# Designing a nanobody against a cyanobacterial Mrr domain protein

The target is a restriction endonuclease type IV Mrr domain-containing protein from Cyanophyceae.

Target sequence: MYFPSELSLKKFLFVFFKVHGYEAATEVLLKGGGKADLITSAYIIECKKVLTRSHLFEAAGQLTTYLKARPDKLLVIAGLTPVSGMYDAKQAAQRLENVGYSVWFIDELEIFKSFYKRWYELF

Starting nanobody, numbered sequentially along the chain: EVQLAESGGGLVEPGGSLRLSCAASGRILPLVNAGWGRQAPGKQRELVATIDVDGDTDYVDSVKGRFTISRDNAKNTVYLQMNSLKPEDTAVYYCNAKASYSTTRSVESWGQGTQVTVSS

Folding the sequences together gives this model.
Amino acid sequence: MYFPSELSLKKFLFVFFKVHGYEAATEVLLKGGGKADLITSAYIIECKKVLTRSHLFEAAGQLTTYLKARPDKLLVIAGLTPVSGMYDAKQAAQRLENVGYSVWFIDELEIFKSFYKRWYELF
Amino acid sequence: EVQLAESGGGLVEPGGSLRLSCAASGRILPLVNAGWGRQAPGKQRELVATIDVDGDTDYVDSVKGRFTISRDNAKNTVYLQMNSLKPEDTAVYYCNAKASYSTTRSVESWGQGTQVTVSS
Repeated sequence: MYFPSELSLKKFLFVFFKVHGYEAATEVLLKGGGKADLITSAYIIECKKVLTRSHLFEAAGQLTTYLKARPDKLLVIAGLTPVSGMYDAKQAAQRLENVGYSVWFIDELEIFKSFYKRWYELF
Repeated sequence: EVQLAESGGGLVEPGGSLRLSCAASGRILPLVNAGWGRQAPGKQRELVATIDVDGDTDYVDSVKGRFTISRDNAKNTVYLQMNSLKPEDTAVYYCNAKASYSTTRSVESWGQGTQVTVSS
């Protein structure tokens, strides 16, 4: 699974939610400031091209700023599994999940892997 | 963790209809596979209807043509329309869902159940 940019990964997820009948919007300005990468009916999603340990904590910090504006949403960090530093990334992801975030390694989840094959056919 | 809440069970006469609902919540991806199981007194729980994320369905022979599973992803809800109900459909009906949090964290969940009773 490959994305040339963070923007292309964000577009992939946006299209995934829309195709499956979920409400979704990108680049959403929230009350109190801040711009969320992707909001769905259930989630606020921050996208990183690759989920390194440092990218995970950066995304968590961004998501924390949105929680007061939308306490009804679940906080998600989404991106690709890193080639280097995977163990550190997976440990960081587990720590974040223990405190209320969800971490989606897109290339490891069957629902997204299956959709990526269709995505390739569309684009 | 996935939380599943069933509703819509009750008492109905033979030939009647019921619509069961299952609301999913918690920290989940879109459900990969959802379904309805039932457990009659003295029997093991059995899956009777399944639906995947693309809307593909499957049924056990005893309910084919009478039961319809559907999903509304915008509401994160799964439905079971049960028509032409028979006394042998009497059971506790459980919502089933498989959800993923990561490749290594996948959970199959069952709801607490809703009673369906078909009697004259």

All structures and effects on binding described here are computed predictions, not measurements.

## Contacts from the three CDRs

Trial 1 combines Ile28Asn in CDR1, Val53Ile in CDR2 and Ser100Tyr in CDR3, and predicted binding is stronger. Ser100 only grazed target Leu109, whereas tyrosine packs against target Leu109 and Ile111 and hydrogen-bonds through its backbone to target Tyr43. Asn28 loses the backbone bond that Ile28 made to that same tyrosine, and residue 53 moves from target His20 and Ile111 to Phe16.

The whole pose shifts. Binder Tyr101 gains packing on target Leu74 and backbone hydrogen bonds to target Ser102 and Trp104, while CDR1 gives up contacts with target Phe17, Glu97 and Trp104. No single mutation can take the credit, and all three are carried forward in the best design so far.

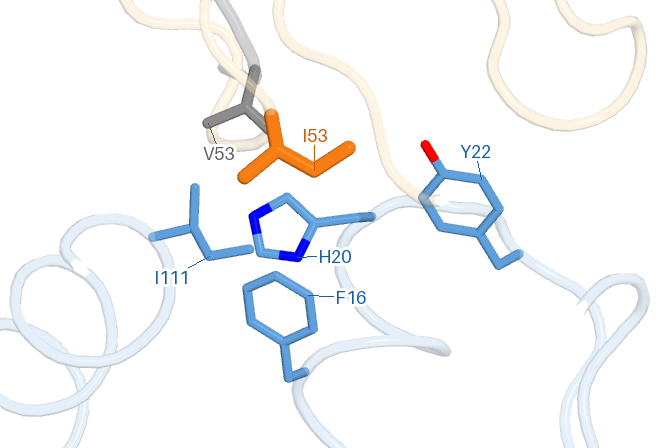
Val53Ile near target Phe16, His20, Tyr22 and Ile111, with the old side chain in gray, the new one in orange and target residues in blue. Here and below, any dashes link polar atoms that lie close in one sampled model; the discussion ignores those that don't recur across predictions.

Trial 2 makes Thr103Val in CDR3, which greatly underperforms in silico. Binder Thr103 pairs backbone to backbone with target Val103, hydrogen-bonds through its side chain to the backbone of target Val103 and Phe105, and packs on Phe105 and Leu109. With valine, the complex has no reliable predicted arrangement. Valine has nearly the shape of threonine but lacks its hydroxyl, which suggests that this group anchors the loop to the target strand. Threonine stays.

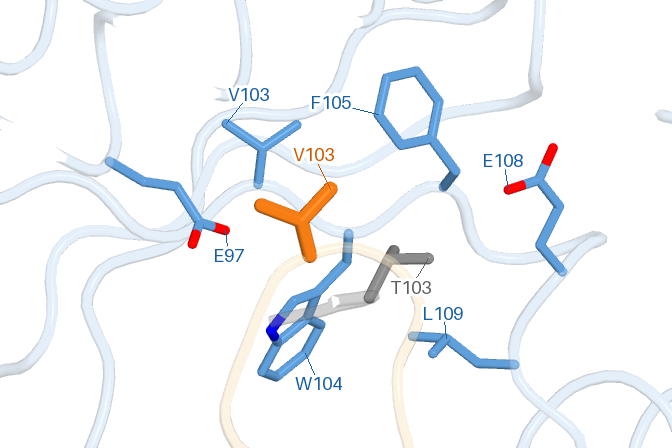
Thr103Val beside target Val103, Trp104, Phe105 and Leu109.

In trial 3, Asn33Asp in CDR1 joins Ile53Val and Asp54Val in CDR2, and predicted affinity decreases. Neither residue at position 33 touches the target consistently. Val53 keeps target Phe16 and adds Ile111 and a backbone bond to Tyr22, while Val54 replaces a hydrogen bond to target His20 with packing on Phe16 and His20. Farther away, binder Thr104 and Arg105 lose their polar links to target Glu97. The added packing may not repay those losses, but the mutations cannot be judged separately here. None is kept.

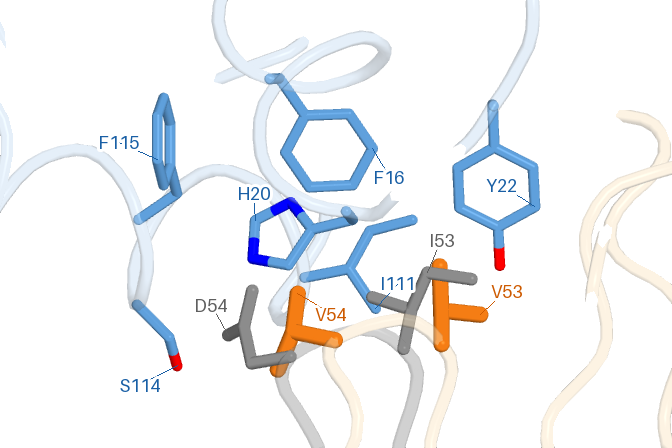
Ile53Val and Asp54Val with target Phe16, His20, Tyr22 and Ile111.

## The surfaces around target Leu74 and His20

Trial 4 introduces Tyr101Ile in CDR3 and is predicted to boost binding. Like the tyrosine, isoleucine packs on target Leu74 and makes backbone hydrogen bonds to target Ser102 and Trp104. Nearby, binder Arg105 gains a hydrogen bond to the backbone of the target's own Tyr101, and binder Thr104 loses its bond to target Glu97. The unchanged contacts at the mutated position do not explain the gain, though a hydrophobic, β-branched residue may suit an extended backbone lying along a strand. Ile101 becomes part of the best design so far.

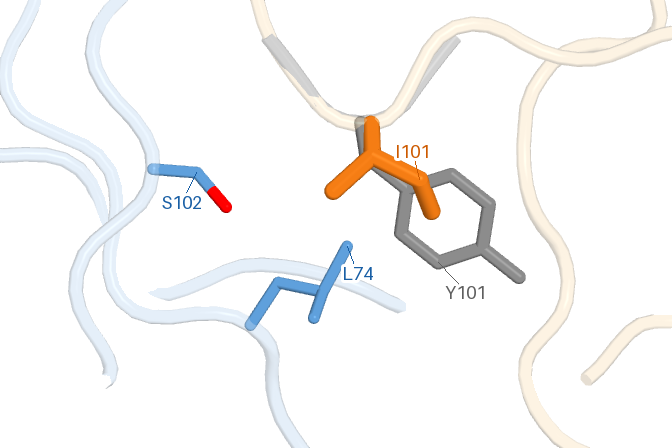
Tyr101Ile next to target Leu74 and Ser102.

With Ile53Ser, in trial 5, predicted binding is much weaker. In the best design so far, Ile53 packs against the rings of target Phe16 and His20. Serine makes only a backbone hydrogen bond to His20, and its neighbor Asp54 gains a bond to target Ser114. These polar contacts apparently cannot replace nonpolar cover for the aromatic patch, and the mutation is discarded.

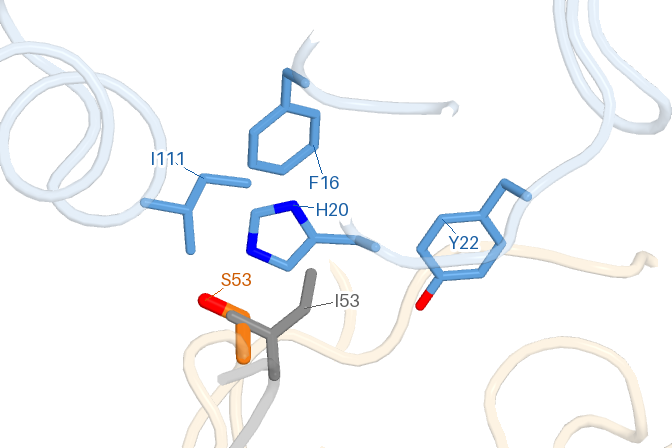
Ile53Ser facing target Phe16, His20, Tyr22 and Ile111.

Trial 6 tests Ile101Thr, and predicted affinity decreases sharply. Threonine retains the backbone bond to target Ser102 but loses the bond to Trp104 and the packing on Leu74. Binder Arg27 and Arg105 also lose their bonds to the backbone of target Pro71 and Tyr101, respectively. Since threonine is β-branched too, branching alone is not enough. The position seems to need nonpolar bulk that reaches Leu74, which tyrosine and isoleucine both supply. Ile101 remains.

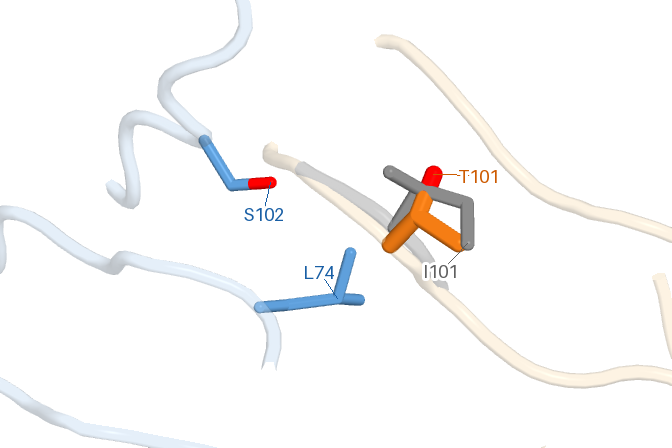
Ile101Thr next to target Leu74 and Ser102.

The mutation in trial 7, Ile53Met, is predicted to diminish binding. Methionine keeps the packing on target Phe16 and His20 and also reaches Tyr22, while binder Arg27 loses its bond to the backbone of target Pro71. Touching more of the target is thus no guarantee of improvement. A flexible, unbranched chain may fit this patch less snugly than isoleucine, which is retained.

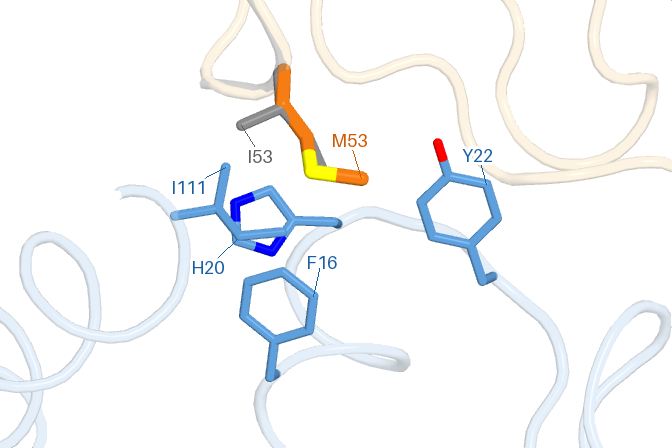
Ile53Met among target Phe16, His20, Tyr22 and Ile111.

## Target Glu97 and the aromatic patch

Trial 8 makes Arg105Thr in CDR3, and predicted binding is weaker. Arginine packs along target Glu97, forms a salt bridge with it and hydrogen-bonds to the backbone of target Tyr101. Threonine, short and uncharged, only brushes Glu97. The loss of reach and positive charge is the likely cause, and the mutation is dropped.

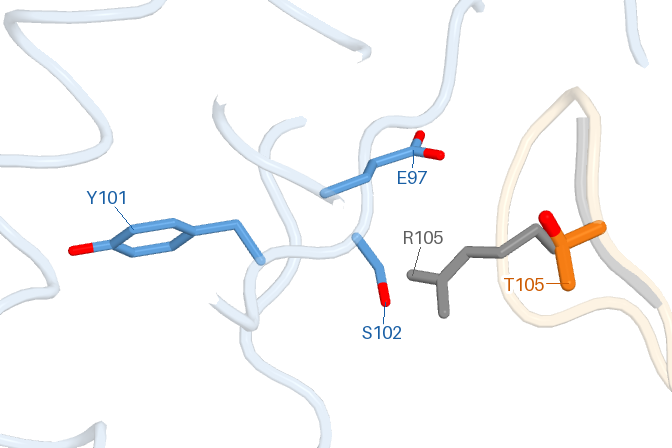
Arg105Thr near target Glu97, Tyr101 and Ser102.

Arg105Pro, in trial 9, underperforms in silico by a wide margin. Proline makes no lasting contact with the target, and the effect spreads: binder Leu29 and Ile101 leave target Leu74, and binder Thr103 loses its backbone pairing with target Val103. Besides removing the salt bridge, proline restricts the backbone and lacks an amide hydrogen, so it probably distorts CDR3. Arg105 stays.

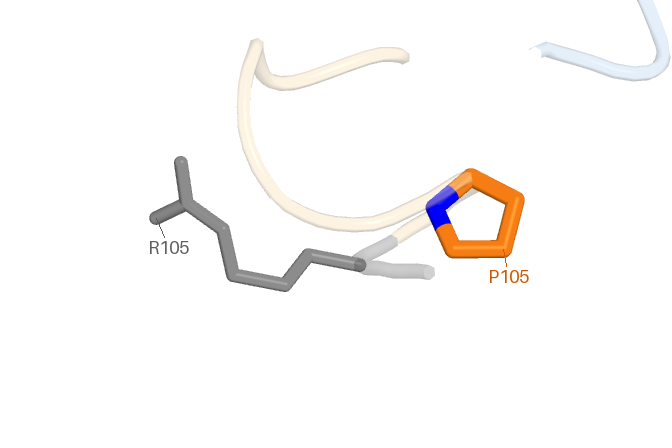
Arg105Pro, with the old binder laid onto the new pose and no target residue close enough to be drawn.

Trial 10 tests Ile53Val on its own, and predicted affinity decreases. Valine keeps target His20 but exchanges Phe16 for Ile111. Being one carbon shorter, it may fill the site less completely. Taken with serine and methionine, this points to a preference for a branched hydrophobic side chain of isoleucine's size, so Ile53 is kept.

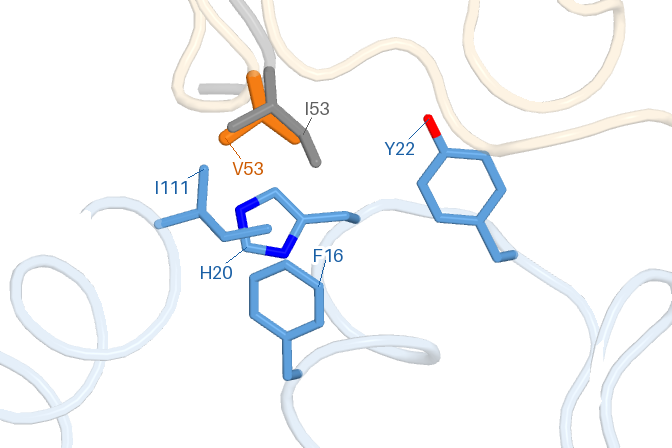
Ile53Val beside target Phe16, His20, Tyr22 and Ile111.

## CDR1 and the CDR3 strand contact

Trial 11 combines Pro30Phe and Val32Leu in CDR1 with Thr103Leu in CDR3, and predicted binding is far weaker. Beforehand, Pro30 packs on target Phe17, Tyr22 and Tyr43, Val32 packs on target Ile111, and Thr103 bonds to the target strand. Afterward, the binder cannot be placed with confidence. Losing the threonine hydroxyl could be sufficient, as trial 2 suggests, so the result says little about the larger CDR1 side chains. All three mutations are discarded.

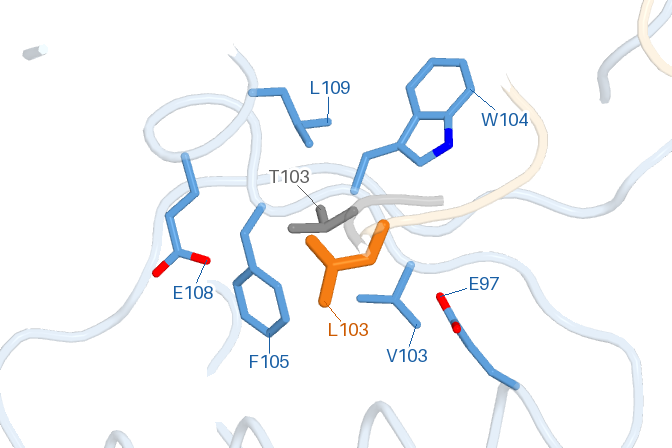
Thr103Leu near target Val103, Trp104, Phe105 and Leu109.

Thr103Met, in trial 12, is predicted to diminish binding severely, again leaving no dependable model of the complex. Methionine could in principle pack on target Phe105, but it cannot reproduce the hydroxyl's bonds to the backbone of target Val103 and Phe105. Every nonpolar replacement tried here has the same effect, which supports a role for that hydroxyl. Thr103 is retained.

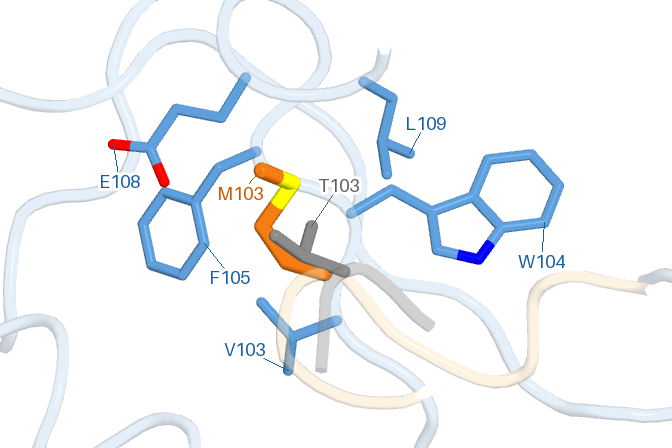
Thr103Met near target Val103, Phe105, Glu108 and Leu109.

Trial 13 introduces Asn28Leu, which underperforms in silico. Asparagine lies at the edge of target Ser41 and Ala42, and leucine only skims target Tyr43. Such marginal contacts do not explain the difference, although leucine may add a hydrophobic group with little to bury it against. Asn28 remains.

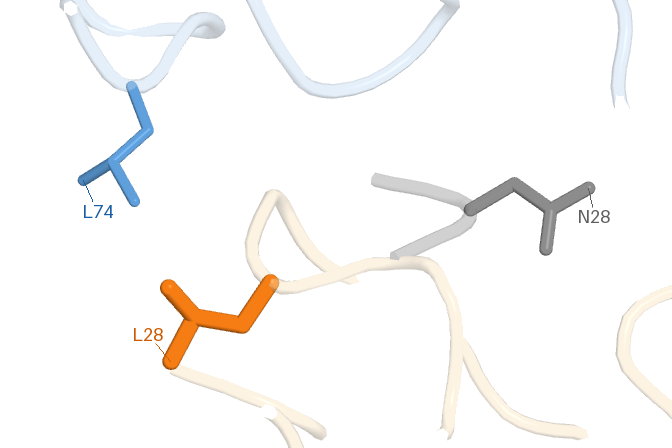
Asn28Leu with target Leu74, showing the old binder laid onto the new pose.

With Thr104Tyr in CDR3, trial 14 leaves predicted affinity essentially unchanged. Threonine makes only glancing contact with target Gln94 and Glu97, whereas tyrosine packs on target Lys90 and hydrogen-bonds to Lys90 and Glu108. Bonds to flexible, charged side chains may gain little over their bonds to water. The mutation is not adopted.

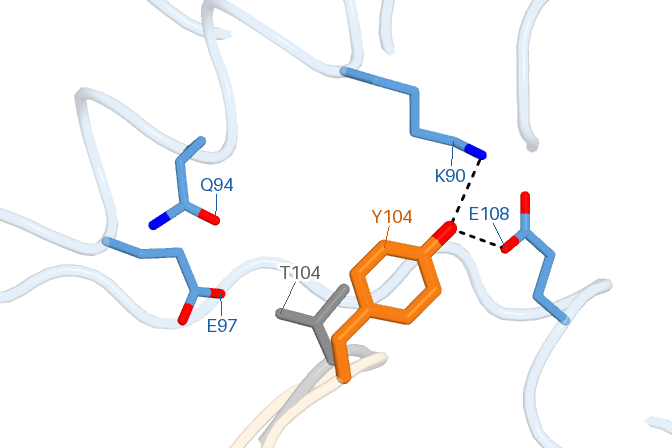
Thr104Tyr among target Lys90, Gln94, Glu97 and Glu108.

Trial 15 makes Pro30Val, which outperforms the best design so far in silico. Valine preserves proline's packing on target Phe17, Tyr22 and Tyr43, adds Phe16, and forms a backbone hydrogen bond to Tyr43. Unlike proline, it has a backbone amide hydrogen to donate, so it plausibly improves both hydrogen bonding and the fit within this aromatic cluster. The mutation is kept.

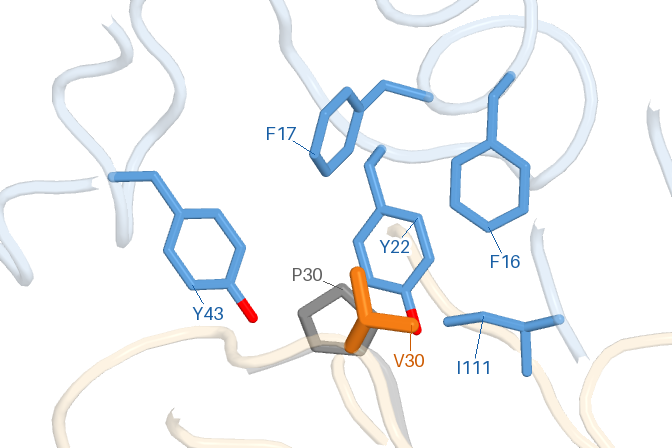
Pro30Val among target Phe16, Phe17, Tyr22 and Tyr43.

## What the target wants from a binder

The best design overall carries Ile28Asn, Pro30Val, Val53Ile, Ser100Tyr and Tyr101Ile. Its interface is modelled with confidence, and its predicted binding is far stronger than that of the starting nanobody.

Final sequence: EVQLAESGGGLVEPGGSLRLSCAASGRNLVLVNAGWGRQAPGKQRELVATIDIDGDTDYVDSVKGRFTISRDNAKNTVYLQMNSLKPEDTAVYYCNAKAYISTTRSVESWGQGTQVTVSS

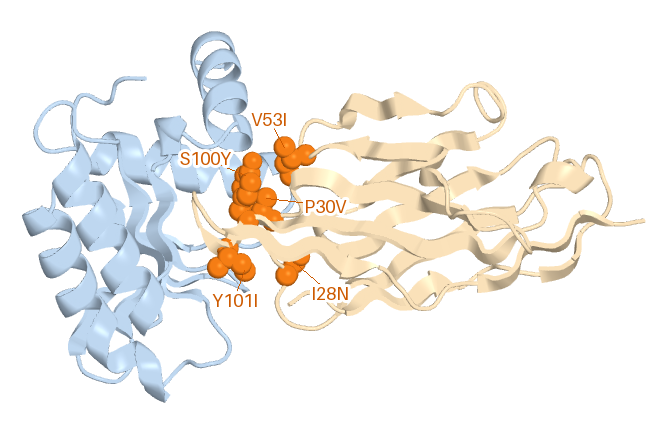
The final complex, with the target in pale blue, the binder in pale orange and side chains that differ from the start as orange spheres.

The predictions favor a CDR3 laid along the target strand from Ser102 to Phe105. There the binder needs the hydroxyl of Thr103 for the target backbone, a hydrophobic Ile101 against target Leu74, and a long, positive Arg105 for target Glu97. Binder Tyr100 covers target Leu109 and Ile111, though its contribution is never tested alone.

On the aromatic surface formed by target Phe16, Phe17, His20, Tyr22 and Tyr43, the predictions favor branched hydrophobic side chains: valine at binder position 30 and isoleucine at 53. In the final model, Ile53 rests on target His20, Tyr22 and Ile111, and its neighbor Asp54 forms a salt bridge with target Arg118.

The changes they disfavor most are nonpolar residues at binder position 103, small polar residues at 53 or 101, and proline at 105. Leucine at 28 also lowers predicted affinity, while the extra contacts of tyrosine at 104 bring no clear benefit.